# Mutating a minibinder against a Roadblock/LAMTOR2 domain protein

The target is a Roadblock/LAMTOR2 domain-containing protein from Nitrososphaeria, possibly a single domain of it. Every structure and binding effect described here is a computational prediction, not a measurement.

Target sequence: MVKEGLNYKEIYEFILGIDKKIRFVGIINDLGRLVYGGMRPGIMSLESETESIKMYMEFALISKLHTDFDPKLGEVLYSMTVRKKVKMLSFPITDHIIRLSLEKDADHEKIIKNVLSFLKPLDPDRYDDI

Starting design, 89 residues: KKKKKKKKDDDEDDEEDKLLVIIIMLLLILLLDVKDPEEKEFIMKEIIILVKRIKNKKKRKEVVEEAEYIYELVNGDDEFIDYFKERVE

The binder meets the target with two helices. Helix 1 lays a hydrophobic stripe, including Ile22, Met25, Ile29 and Leu32, along a target helix bearing Ile53, Met57 and Leu61. Salt bridges flank the stripe, joining binder Lys18 to target Asp68 and binder Asp33 to target Lys54. Helix 3 covers the target loop from Asp30 to Arg33 and also reaches the target helix.

## Step 1: Leu32Phe

The predicted consequence of Leu32Phe is stronger binding. In helix 1, leucine touches target Ile53 and Lys54. Phenylalanine keeps both and adds target Thr50 and Met57, while binder Tyr69 gains contact with target Ile53. The larger ring probably covers this partly nonpolar patch more fully. This becomes the best design so far.

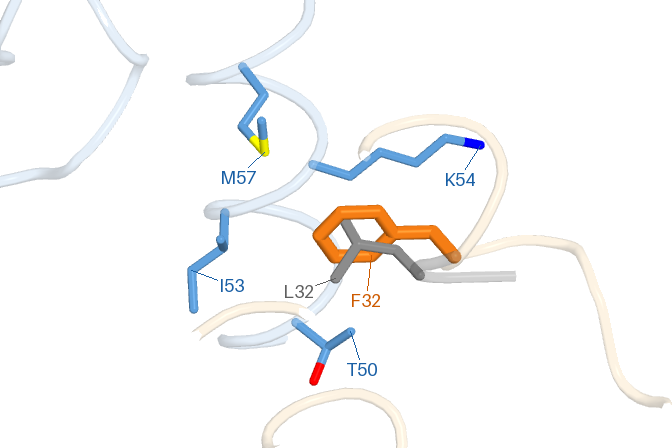
Leu32Phe, with the old side chain in gray, the new one in orange, and target Thr50, Ile53, Lys54 and Met57 in blue. Dashes in these pictures mark polar contacts in a single prediction; only those that persist from model to model count as bonds in the text.

## Step 2: Tyr69Phe

Tyr69Phe seems not to matter for predicted binding. Either ring at this helix 3 position rests against target Arg33 and Ile53, suggesting that the hydroxyl adds little. Tyrosine stays.

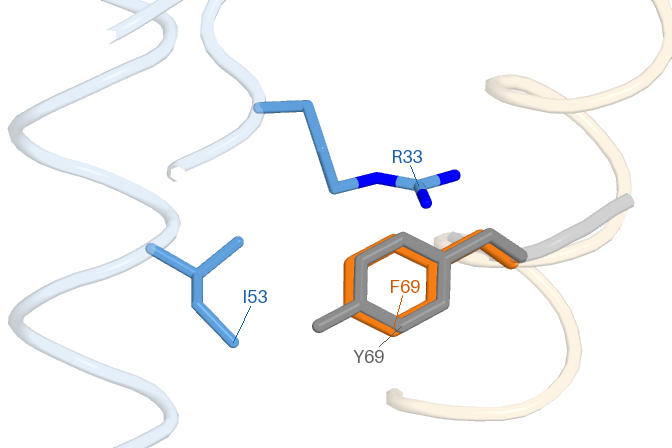
Tyr69Phe beside target Arg33 and Ile53.

## Step 3: Met25Leu

Following Met25Leu, the binder is expected to bind as strongly as before. Methionine sits midway along the helix 1 stripe, against target Leu31, Ala60, Leu61 and Lys64. Leucine loses only Ala60 and appears to be an adequate hydrophobic substitute. Methionine is retained.

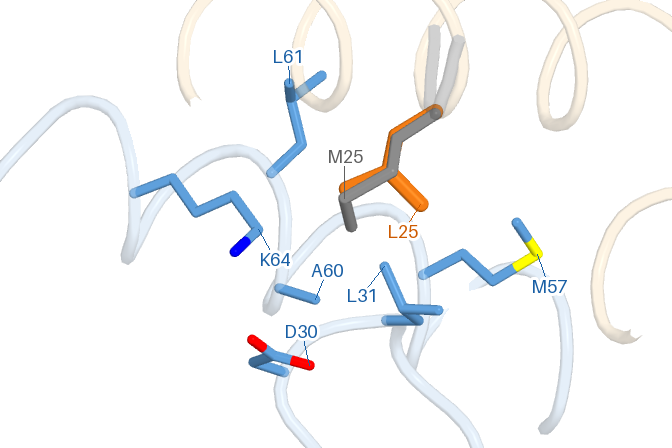
Met25Leu among target Leu31, Ala60, Leu61 and Lys64.

## Step 4: Lys18Arg

The binder carrying Lys18Arg matches the best design so far in modelled binding. Both side chains reach from helix 1 to form a hydrogen bond with target Thr67 and a salt bridge with target Asp68. Arginine adds a hydrogen bond to the backbone of target Lys64, without evident benefit. Lysine stays.

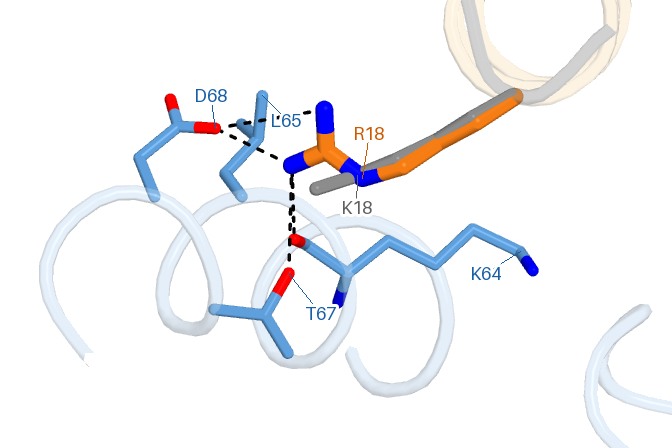
Lys18Arg near target Lys64, Thr67 and Asp68.

## Step 5: Glu66Gln

If the binder takes on Glu66Gln, the complex is predicted to form more readily. This helix 3 residue gives up its salt bridge and packing with target Arg33. Glutamine still touches target Leu31, now hydrogen-bonds to its backbone, and reaches target Met57. An amide can donate a hydrogen bond where a carboxylate cannot, and it is probably easier to bury beside nonpolar groups. The mutation is carried forward.

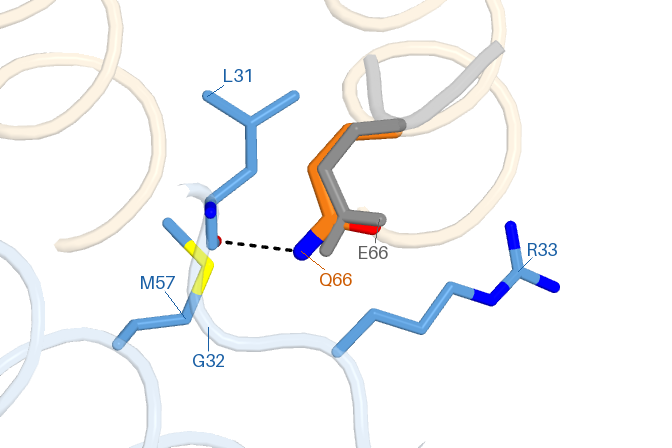
Glu66Gln with target Leu31, Gly32, Arg33 and Met57.

## Step 6: Met25Leu

When Met25Leu is introduced into the best design so far, now containing Gln66, computed binding is essentially unchanged. Leucine holds target Leu31, Leu61 and Lys64 but lacks methionine's reach to target Met57 and Ala60. That reach seems dispensable. Methionine again stays.

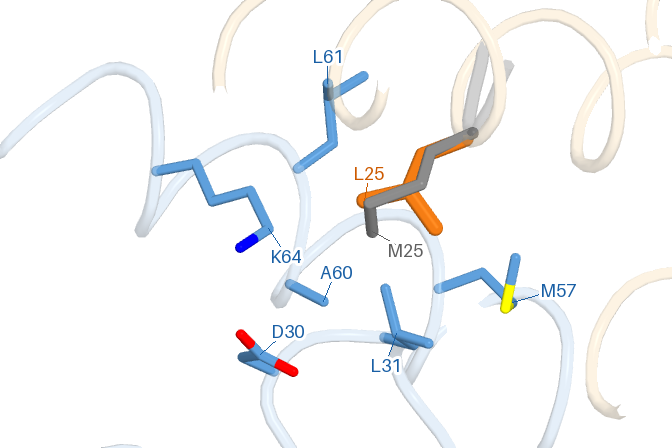
Met25Leu among target Leu31, Met57, Ala60, Leu61 and Lys64.

## Step 7: Ile70Tyr

Ile70Tyr results in much weaker predicted binding. In helix 3, isoleucine lies against target Met57. Tyrosine keeps that contact, touches target Ile53 and hydrogen-bonds to its backbone. However, binder Ile29 loses target Leu61, and binder Phe32 loses target Ile53. The bulky ring may unsettle helix 1, costing more than the new bond returns. The mutation is dropped.

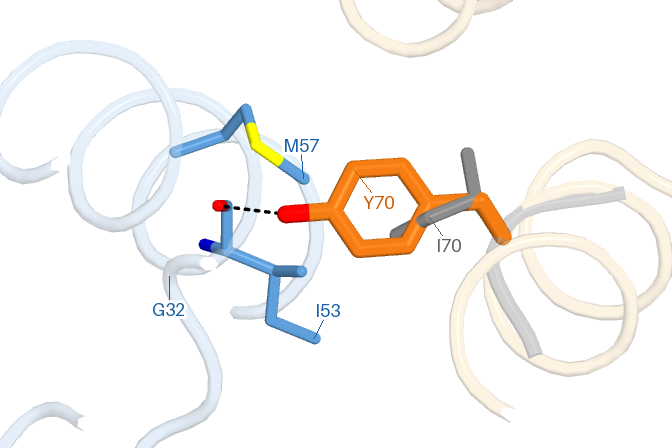
Ile70Tyr beside target Gly32, Ile53 and Met57.

## Step 8: Met25Trp

Met25Trp seems to hurt modelled binding severely. Tryptophan keeps target Leu31 and Met57 but leaves target Ala60, Leu61 and Lys64. It hydrogen-bonds to the backbone of target Leu31, while binder Gln66 loses its own bond there and its contacts with target Leu31 and Met57. The indole is probably too large for the site and displaces its neighbor. Methionine is kept.

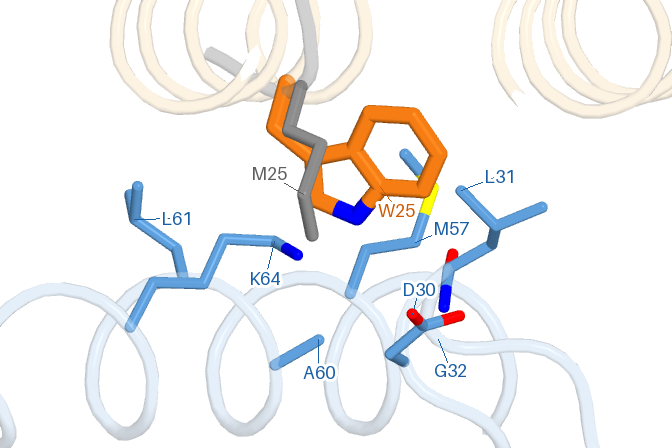
Met25Trp with target Leu31, Met57, Ala60, Leu61 and Lys64.

## Step 9: Leu28Met

After Leu28Met, the binder is predicted to hold the target about as tightly as before. Either side chain reaches target Met57 from helix 1. Binder Phe32 gains contact with that residue while binder Met25 and Gln66 lose it, which looks like packing rearranged for no net gain. Leucine stays.

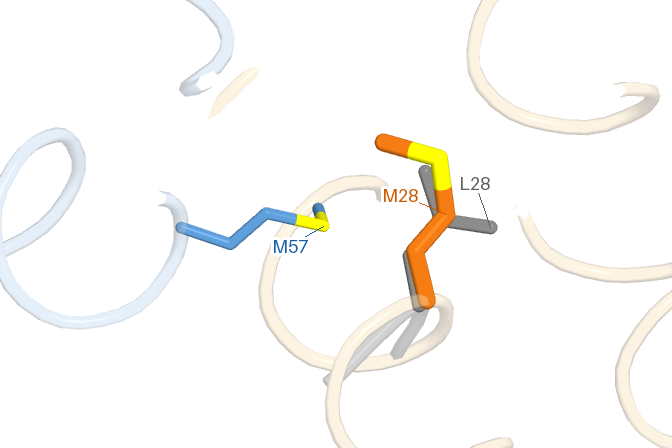
Leu28Met next to target Met57.

## Step 10: Ile29Arg

The Ile29Arg variant falls far below the best design so far in computed binding. Isoleucine, in the helix 1 stripe, fits against target Met57, Glu58 and Leu61. Arginine trades this packing for a salt bridge with target Glu58 and contact with the like-charged target Lys54. Binder Met25, Leu28 and Gln66 also lose target Met57. Repulsion and lost hydrophobic contact likely outweigh the salt bridge, and the mutation is discarded.

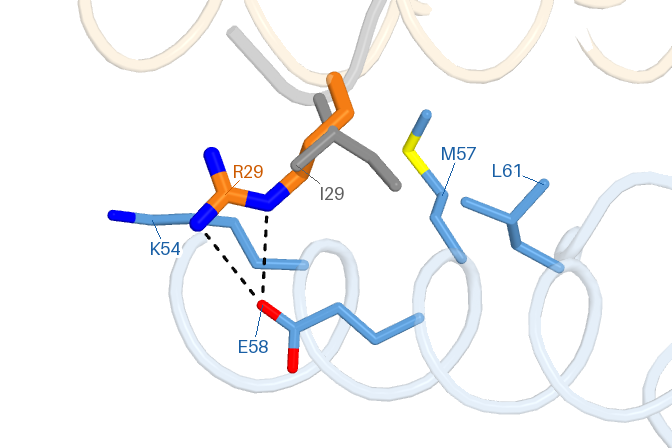
Ile29Arg among target Lys54, Met57, Glu58 and Leu61.

## Step 11: Phe32Tyr and Glu62Val

If the binder receives both Phe32Tyr and Glu62Val, the complex is expected to form far less readily. In helix 1, tyrosine keeps target Thr50 and Lys54 but exchanges target Ile53 for Met57. In helix 3, valine removes a negative charge near target Asp30 and touches target Leu31. Elsewhere, binder Met25 and Leu28 lose target Met57, and binder Ile29 loses target Leu61. A loosened stripe may explain the result, but neither mutation can be singled out. Both are dropped.

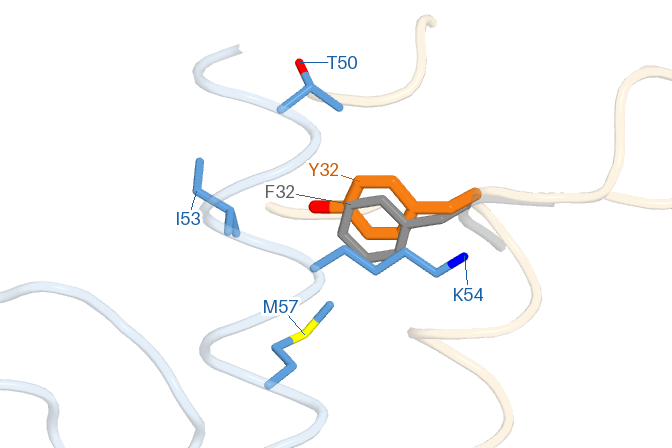
Phe32Tyr with target Thr50, Ile53, Lys54 and Met57.

## Step 12: Glu65Asp and Leu73Val

When Glu65Asp and Leu73Val enter the best design so far, predicted binding improves. Both shorten helix 3 side chains. Position 65 only grazes target Arg33 before and after, while position 73 keeps target Ile53 and loses target Thr50. These contacts do not explain the gain or show which mutation supplies it. Both are carried forward.

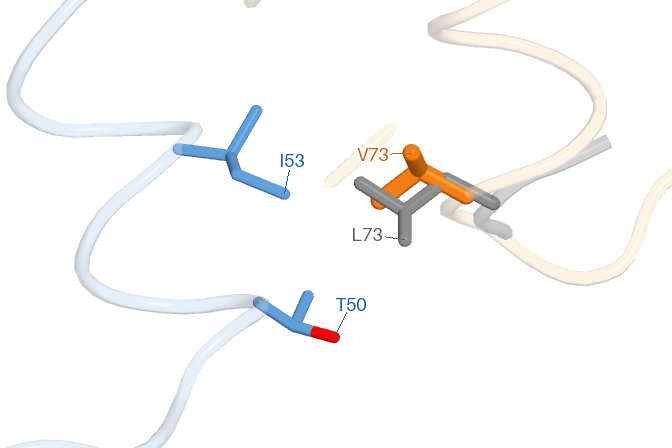
Leu73Val beside target Thr50 and Ile53.

## Step 13: Tyr69Phe and Asp78Gln

The computed effect of Tyr69Phe with Asp78Gln is preserved binding. The ring at position 69 still meets target Arg33 and Ile53 without its hydroxyl. Position 78, in helix 4, makes no lasting target contact in either form. Neither mutation is kept.

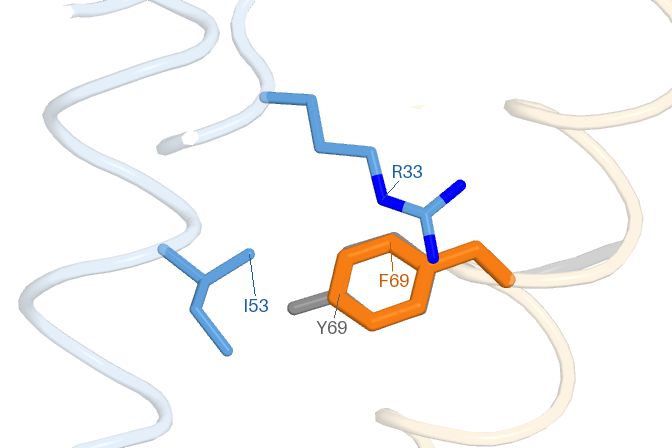
Tyr69Phe near target Arg33 and Ile53.

## Step 14: Val21Thr

Val21Thr appears to make little difference to predicted binding. In helix 1, valine leans on target Lys64, whereas the similarly sized but more polar threonine only brushes target Leu31 and Lys64. This position probably contributes little. Valine stays.

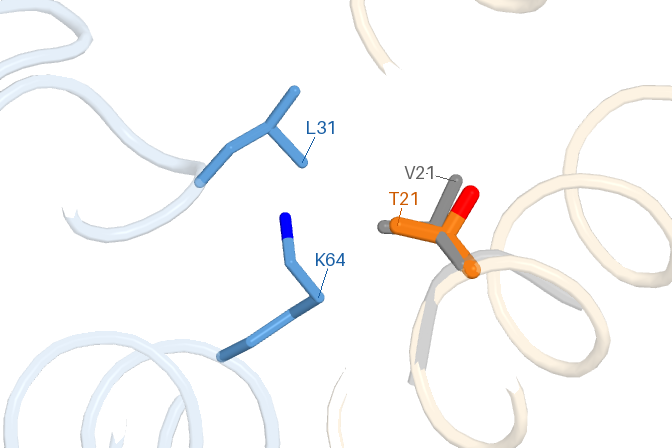
Val21Thr near target Leu31 and Lys64.

## Step 15: Phe32Leu

Following Phe32Leu, the binder is modelled to bind more weakly. Leucine retains target Ile53 and Lys54 but no longer reaches target Thr50. Binder Tyr69 also loses target Ile53, and binder Ile29 loses target Leu61. This reversal of step 1 suggests that the ring both covers the target and supports nearby packing. Phenylalanine stays.

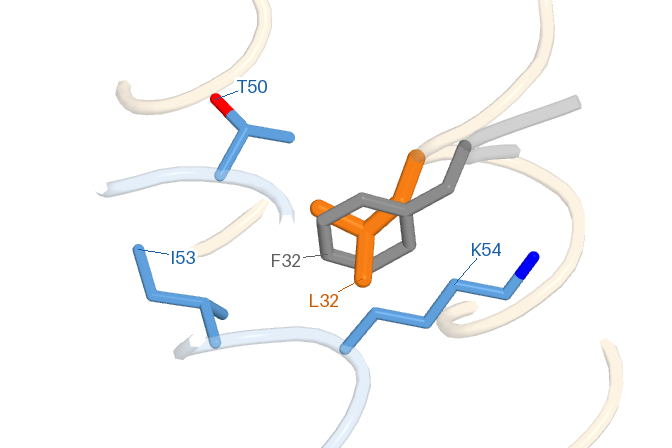
Phe32Leu with target Thr50, Ile53 and Lys54.

## Step 16: Leu26Lys

The binder with Leu26Lys is level with the best design so far in predicted binding. Like leucine, lysine touches target Leu61 from helix 1, although binder Ile22 loses its contact with that residue. Lysine's carbon chain may supply the packing while its charge remains in water. Leucine is retained.

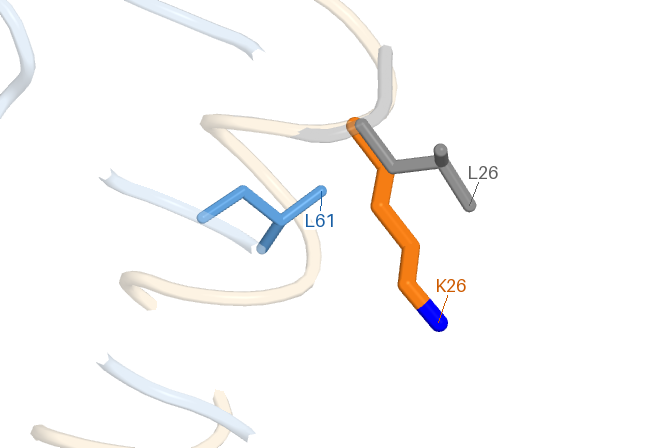
Leu26Lys next to target Leu61.

## The final design

The overall best design carries Leu32Phe, Glu65Asp, Glu66Gln and Leu73Val. It is predicted to bind far better than the starting design, and its interface is modelled with confidence.

Final sequence: KKKKKKKKDDDEDDEEDKLLVIIIMLLLILLFDVKDPEEKEFIMKEIIILVKRIKNKKKRKEVVDQAEYIYEVVNGDDEFIDYFKERVE

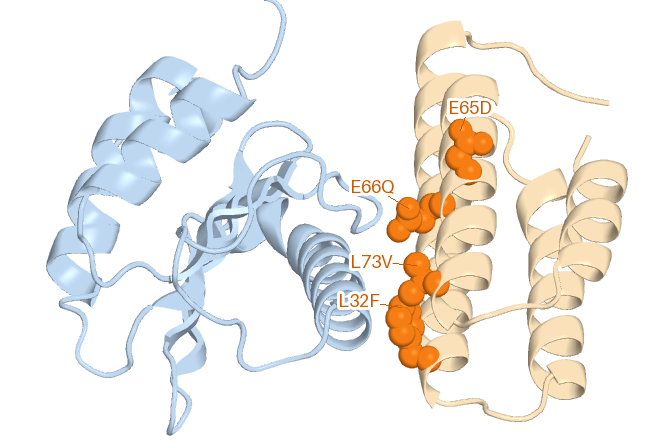
The final complex, with the target in pale blue, the binder in pale orange, and side chains that differ from the start as orange spheres.

## What this target wants from a binder

The predictions favor a hydrophobic face over target Leu31, Ile53, Met57 and Leu61. On the binder, this means medium-sized nonpolar side chains at the center, with methionine or leucine at 25 and isoleucine at 29 and 70. Phenylalanine is preferred to leucine at 32, and either tyrosine or phenylalanine serves at 69.

Beside the target loop, the predictions favor a neutral amide at binder position 66 that can hydrogen-bond to the backbone. Binder Asp65 and Val73 are favored as a pair. Binder Lys18, Asp33 and Lys59 keep salt bridges with target Asp68, Lys54 and Asp30, respectively, and binder positions 18, 21, 26 and 28 tolerate the substitutions tried.

The predictions disfavor bulky aromatics at binder positions 25 and 70, arginine at 29, and Tyr32 combined with Val62. Each of these makes some new contact, but at the expense of packing by neighboring residues.